The target is a DUF922 domain-containing protein from Mucilaginibacter.

Target sequence: MSQSIRFALLLLLLSFTSRVMAQDEYKLAWRKDSLLKWSDFKGPVDATSKFHALTLAEIFFKYNWALKNNKYIFTFTGGSFLNTNKSWSVQEKQTPALLRHEQVHFDIAEIFARISLQRLTGTEYTATFKTTIDEITEDNLRNMKVMQDLYDEQTDHSKEKKMQARWEIYIANLLKEPGPINPAWLNGPGK

Starting minibinder, the first baseline: MLLFRIRIRLGNIEIIIEVDYSGGEPKPSVEIYYNDDDDDDDYYFISYIVRIIMLIISLYLSLF

A model of the two together, with the target as the first chain:
């Protein structure tokens, strides 16, 4: 009986597995001293879009845990990357100004990757840790979307040059130093 | 030694559950990927499936 149950559970787990024979490294990690190039935008252009570029930046984190002396001990790592295969640009529209606009989209993702990691590492966990981690992740996803939308709204997708320049300075200052980012700083550059 | 790796995707959300076996003990880890185009309802749904899978893993390992 227990061997049959163990085998059935293993078969059920195996039904969820996949092995990906990945042929390319589409993940371009965020780096403080390495700016995007248009050659990093390798995805197919969305012909239905009125926009000339798309930055698909992703956040990731990994965790493992142990229960020691009735206390949960967690390790978190994480970061952000550009998805080069899903980020695209219209070749005729590849200007330095538009590239700086797209760089800010990536920088915002890095900001929220740091905020996520700060919250994840600063939380005390119990047996319900999966729920707690999910709530932090859902909140971070919502807050990043708000800031990304505000950025595009205030800059009119790169067309409002004065606001674009202010956002570029504001975001650069947030990322100038390594270390914690206070979420209270994330109201945009103002006018 | 890697025992198994389970990958679940919905849109751009990806969650990977790994169990590694070393030193006579299973060592699980979870890795999550998302972006600002993802819907938090989609994250909730996929994370619920992950909770079920983690329960199955726990039951499997407890039978060792």
């Amino acid at each position: 009986m227990s061997q049959s149950i163990r085998f059935a559970l293993l078969l059920l787990l195996l039904s969820f597995t996949s092995r990906v024979m990945a042929q390319d490294e589409y993940k371009l990690a965020w780096r403080k001293d390495s700016l995007l190039k248009w050659s990093d935008f390798k995805g197919p252009v969305d012909a239905t879009s009125k926009f000339h570029a798309l930055t698909l930046a992703e956040i990731f984190f990994k965790y493992n845990w142990a229960l020691k002396n009735n206390k949960y001990i967690f390790t978190f790592t994480g970061g952000s990357f550009l998805n080069t295969n899903k980020s695209w640009s219209v070749q005729e529209k590849q200007t330095p100004a538009l590239l700086r606009h797209e760089q800010v989209h990536f920088d915002i993702a890095e900001i929220f990757a740091r905020i996520s990691l700060q919250r994840l590492t600063g939380t005390e966990y119990t047996a319900t840790f999966k729920t707690t981690i999910d709530e932090i992740t859902e909140d971070n996803l919502r807050n990043m979307k708000v800031m990304q939308d505000l950025y595009d709204e205030q800059t009119d997708h790169s067309k409002e040059k004065k606001m674009q320049a202010r956002w570029e300075i504001y975001i650069a200052n947030l990322l100038k130093e390594p270390g914690p980012i206070n979420p209270a700083w994330l109201n945009g550059p103002g006018k | 030694m890697l025992l198994f790796r389970i990958r679940i995707r919905l849109g751009n959300i990806e969650i990977i559950i790994e169990v590694d076996y070393s030193g006579g003990e299973p060592k699980p880890s979870v890795e999550i990927y998302y972006n600002d185009d993802d819907d938090d309802d989609d994250y909730y749904f996929i994370s619920y499936i992950v909770r079920i899978i983690m329960l199955i893993i726990s039951l499997y390992l407890s039978l060792f």

All structures and effects on binding described here are computed by a model, not measured.

## Candidate 1

In the binder's first strand, R5 grazes target T17 and S18, while I6 rests against target L13 and F16. What follows from changing R to Y at position 5 and I to E at position 6?

Prediction: The modelled interaction gets much weaker. Y5 reaches target F16 and R19, E6 loses L13 and only skims F16, and the binder shifts. A charge beside this hydrophobic patch may be costly, though the tyrosine could also contribute.

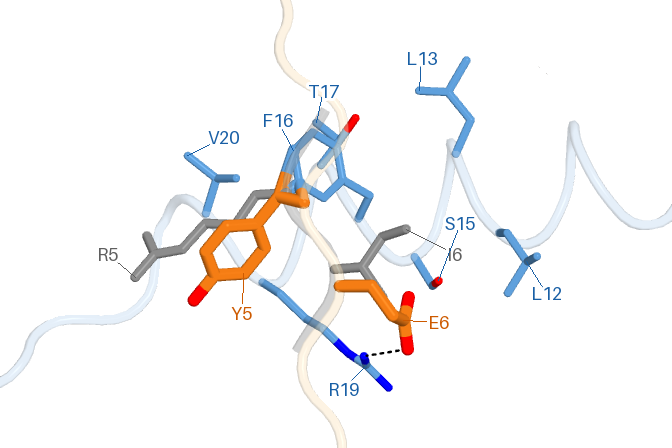
I6E and R5Y near target L13, F16 and R19, with old side chains gray, new ones orange and target residues blue. These views use one predicted model apiece and draw its polar contacts as dashes; the text counts only contacts that most of the models share.

## Candidate 2

On the binder's helix, D40 forms a salt bridge with target R142, and Y60 lies against target L9, L10 and L13. What about D to Q at position 40 with Y to H at position 60?

Prediction: The pair is predicted to be neutral, and the baseline stays. Q40 touches R142 and hydrogen-bonds to the target backbone at E138, while H60 has no steady contact. Either the lost interactions matter little or the new ones compensate.

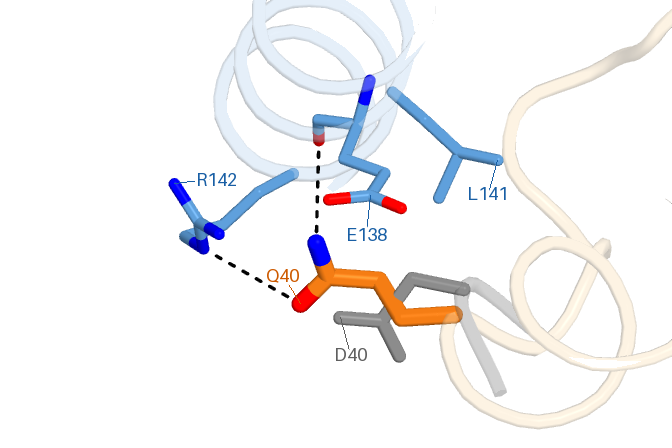
D40Q beside target E138, L141 and R142.

## Candidate 3

Binder loop residue N35 touches target L56 and E58, and helix residue I56 meets target L12 and L13. How do N to Q at position 35 and I to V at position 56 fare?

Prediction: They are predicted to impair binding severely. The model cannot place the binder reliably, so no contacts explain why these conservative changes cost so much.

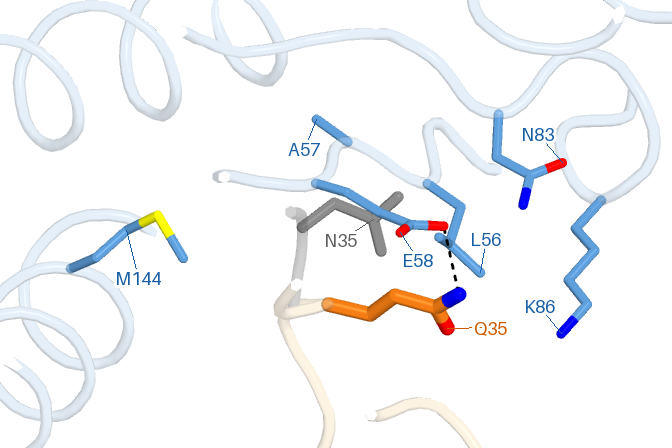
N35Q near target L56, A57 and E58.

## Candidate 4

Binder strand residue R7 brushes target F16 and S18, and helix residue S47 hydrogen-bonds to target D134. What is the effect of R to E at position 7 and S to L at position 47?

Prediction: The complex is predicted to be destabilized. E7 contacts target R19 and M21, and L47 touches D134 without the hydrogen bond. A bulky hydrophobic group may sit poorly against that carboxylate, although the two changes are not separated.

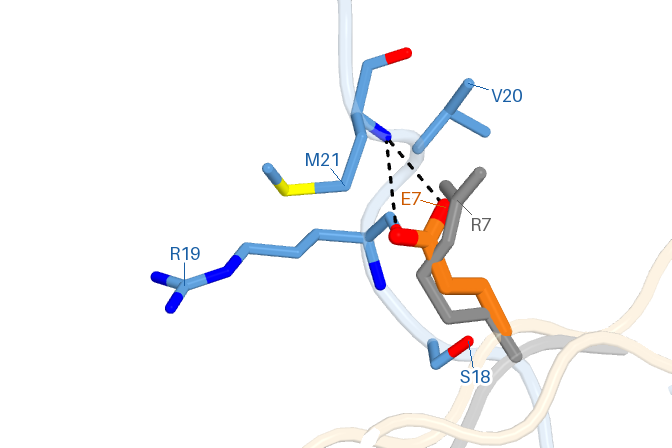
R7E near target S18, R19 and M21.

## Candidate 5

In the binder's helix, Y43 hydrogen-bonds to target D134 and touches T137 and E138, while M54 nestles against target W65, F129 and K130. What happens with Y to F at position 43 and M to Q at position 54?

Prediction: The modelled interaction weakens. F43 loses D134, and Q54 keeps only K130. Giving up a hydrogen bond and aromatic contacts together may account for this, without either being indispensable.

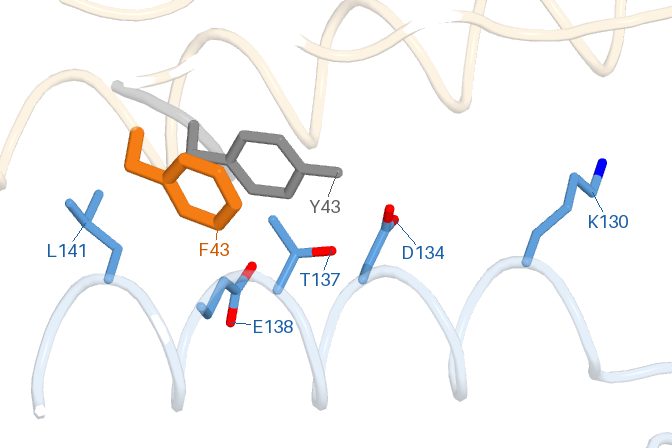
Y43F beside target D134, T137 and E138.

## Candidate 6

Binder R7 lightly contacts target F16 and S18, and loop residue D36 sits against target M144 and Q148. What does R to E at position 7 do alongside D to A at position 36?

Prediction: The pair is predicted to be beneficial and enters the baseline. Both positions keep their partners, and binder R5 now touches target V20. Alanine may suit the methionine better than a carboxylate does, but its contribution is not isolated.

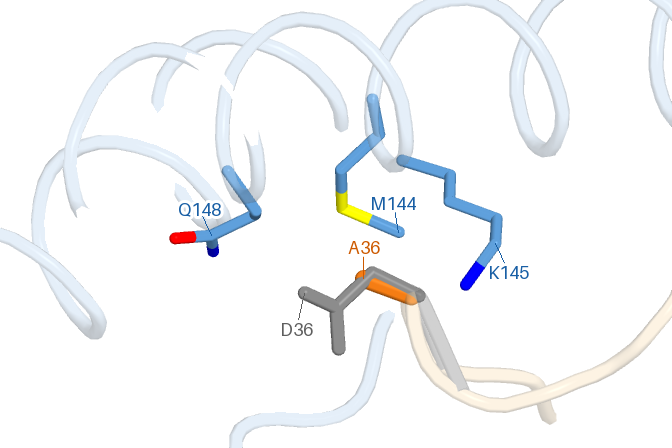
D36A beside target M144, K145 and Q148.

## Candidate 7

Binder I6 now leans on target F16, while helix residue S58 has no stable partner. Does it matter if we change I to Q at position 6 and S to E at position 58?

Prediction: The modelled interaction is about unchanged, so neither is kept. Q6 and E58 both lack steady target contacts. Position 6 apparently tolerates an uncharged polar residue here, so losing isoleucine is unlikely to explain candidate 1 by itself.

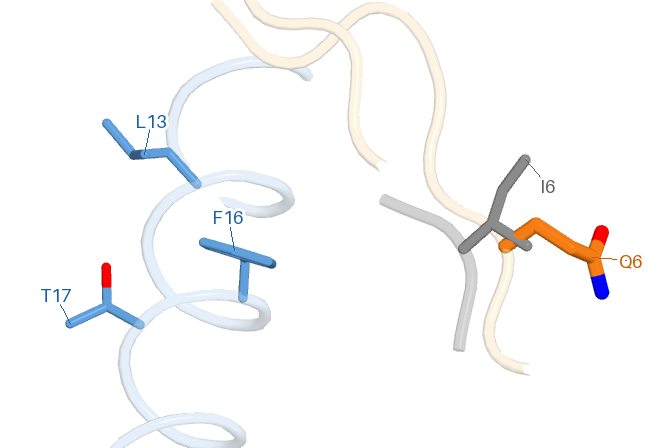
I6Q near target L13, F16 and T17.

## Candidate 8

Binder N35 contacts target L56 and E58, and binder S58 remains unpartnered. What comes of N to S at position 35 with S to E at position 58?

Prediction: Binding is predicted to improve, and both changes join the baseline. S35 still touches target E58, binder E58 forms a salt bridge with target K130, and binder A36 gains a backbone hydrogen bond to target K145. Since the same glutamate found no partner in candidate 7, the smaller loop residue may help the binder settle.

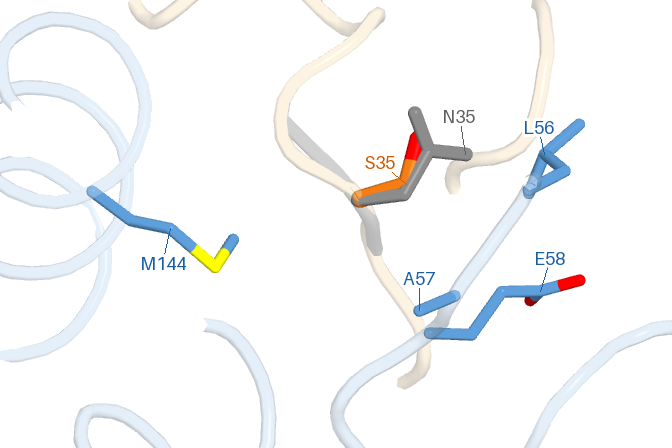
N35S near target L56, A57 and E58.

## Candidate 9

Binder loop residue G11 grazes target K86. Y34, in the third strand, pairs with the backbone of target I59, contacts I59, T137, L141 and M144, and hydrogen-bonds to N140. What about G to N at position 11 and Y to N at position 34?

Prediction: The pair is predicted to be strongly deleterious. N11 still only skims K86. N34 preserves the backbone pairing, but its side chain touches just L141. The likely cause is that asparagine cannot fill the largely hydrophobic space the ring occupied.

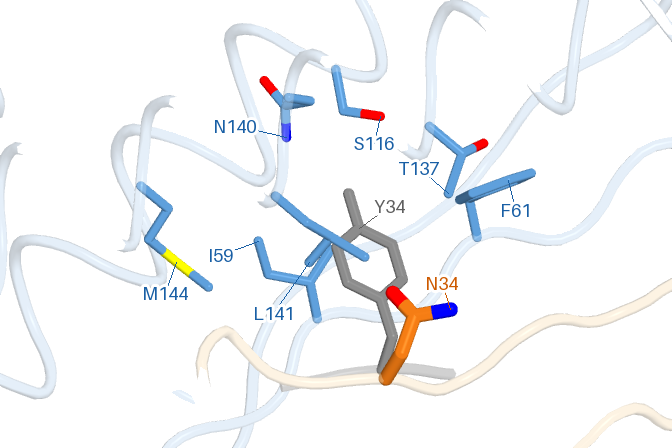
Y34N among target I59, T137, N140, L141 and M144.

## Candidate 10

Binder strand residue R9 brushes target R19 and M21. A36 touches target M144 and Q148 and makes a backbone hydrogen bond to K145. How does the complex respond to R to E at position 9 and A to W at position 36?

Prediction: It is predicted to be greatly destabilized. E9 gains salt bridges with target R19 and K86, and W36 reaches target H105 and D149. However, M144 and the backbone bond are lost, as is binder D40's salt bridge. Tryptophan may be too large for the loop to stay seated.

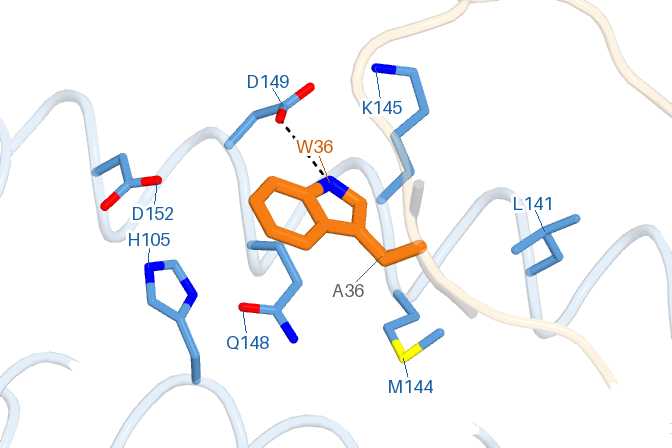
A36W among target H105, M144, K145, Q148 and D149.

## Candidate 11

Entering the binder's third strand, P28 rests on target W65, and S29 skims target K62, Y63 and N64. What results from P to V at position 28 and S to W at position 29?

Prediction: The effect is predicted to be neutral, leaving the baseline in place. V28 keeps W65, and W29 lies more fully along the target strand, while binder V30 loses W65. The gain and loss may cancel.

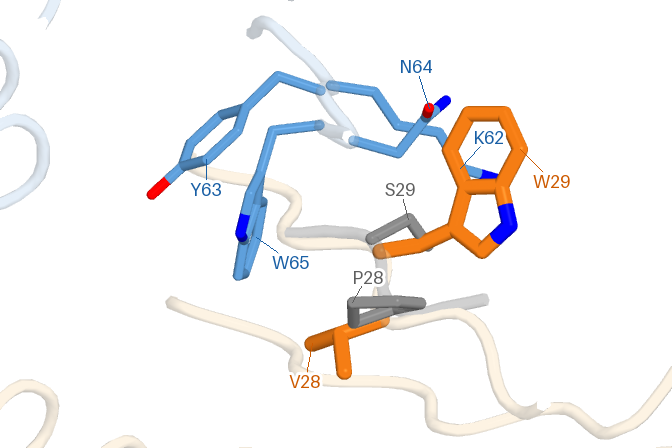
P28V and S29W along target K62, Y63, N64 and W65.

## Candidate 12

Binder D40 pairs with target R142, S47 touches target D134, and M54 meets target W65 and K130. What if we change D to L at position 40, S to A at position 47 and M to Q at position 54?

Prediction: Modelled binding hardly moves, and none is kept. L40 lies against target E138, L141 and R142, A47 grazes D134, and Q54 retains only K130. As in candidate 2, the salt bridge at position 40 seems replaceable.

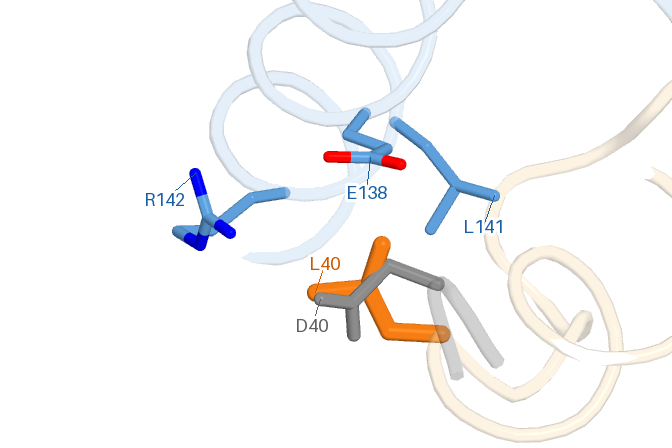
D40L beside target E138, L141 and R142.

## Candidate 13

Binder E7 lightly touches target S18, R19 and M21, and binder E58 forms its salt bridge with target K130. What does shortening both do, with E to D at positions 7 and 58?

Prediction: The changes are predicted to be neutral and are not adopted. D7 stays peripheral, and D58 only brushes K130, suggesting that this salt bridge contributes little.

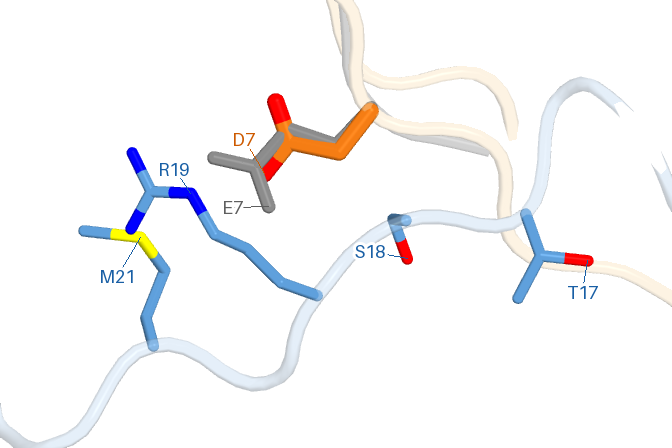
E7D near target S18, R19 and M21.

## Candidate 14

Binder strand residue I32 contacts target F61 and pairs with its backbone. Y43 hydrogen-bonds to target D134, and helix residue I57 touches target L13. What is the result of I to Y at position 32, Y to F at position 43 and I to V at position 57?

Prediction: Together they are predicted to stabilize the complex, and all are carried forward. Y32 keeps F61, adds target Y63 and I133, and hydrogen-bonds to target K130 and D134. F43 gains target L141, and V57 retains L13. Y32 plausibly fills space between the target's strand and helix while replacing the hydrogen bond lost at position 43, though no change is tested alone.

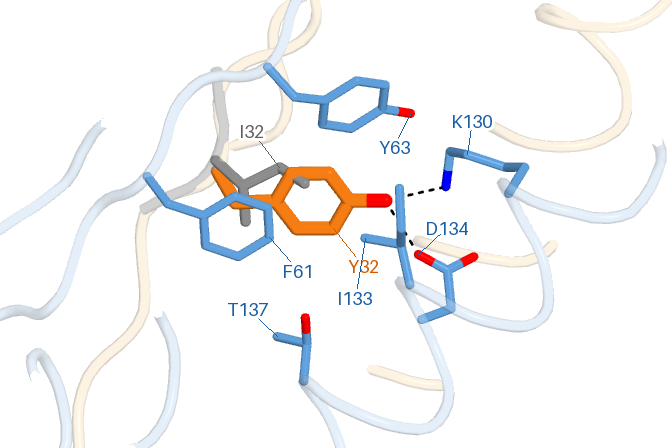
I32Y among target F61, Y63, K130, I133 and D134.

## Candidate 15

Binder S47 touches target D134, and Y60 spans target R6, L9, L10 and L13. How do S to E at position 47 and Y to M at position 60 compare with the baseline?

Prediction: The modelled interaction gets weaker. E47 sits close to the like charges of target D134 and E138, M60 keeps only L10 and L13, and binder Y32 loses its hydrogen bond to target K130. Repulsion is the likelier cause, since candidate 2 tolerated losing Y60.

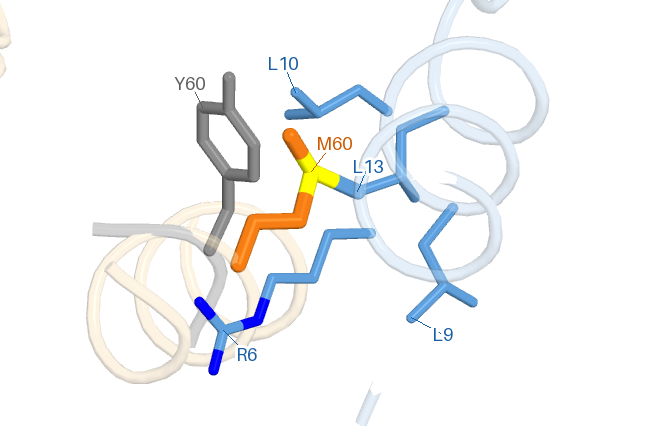
Y60M beside target R6, L9, L10 and L13.

## The final design

Candidate 14 is the best overall and is predicted to bind far better than the start, with a confidently modelled interface. It carries E7, Y32, S35, A36, F43, V57 and E58.

Final sequence: MLLFRIEIRLGNIEIIIEVDYSGGEPKPSVEYYYSADDDDDDFYFISYIVRIIMLIVELYLSLF

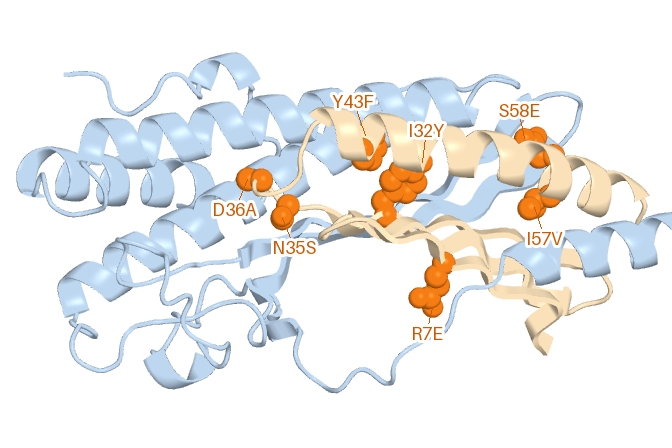
The final complex, with the target pale blue, the binder pale orange and side chains that differ from the start as orange spheres.

## What this target wants

The predictions favor a binder strand whose positions 30, 32 and 34 pair with the backbones of target Y63, F61 and I59. Tyrosine suits 32 and 34, offering a ring for hydrophobic surfaces and a hydroxyl for target D134 or N140. The following loop appears to prefer small residues, serine at 35 and alanine at 36.

On the binder's helix, the favored designs have an aromatic ring at 43 and serine or alanine at 47, facing target D134. Hydrophobic residues at 56 and 57 cover the target's helix around L13, while binder positions 40, 54 and 60 show some tolerance.

The predictions argue against shrinking Y34, enlarging 35 or 36, placing leucine or glutamate at 47, and putting a negative charge at 6. Each warning is an inference, because these changes all came with others.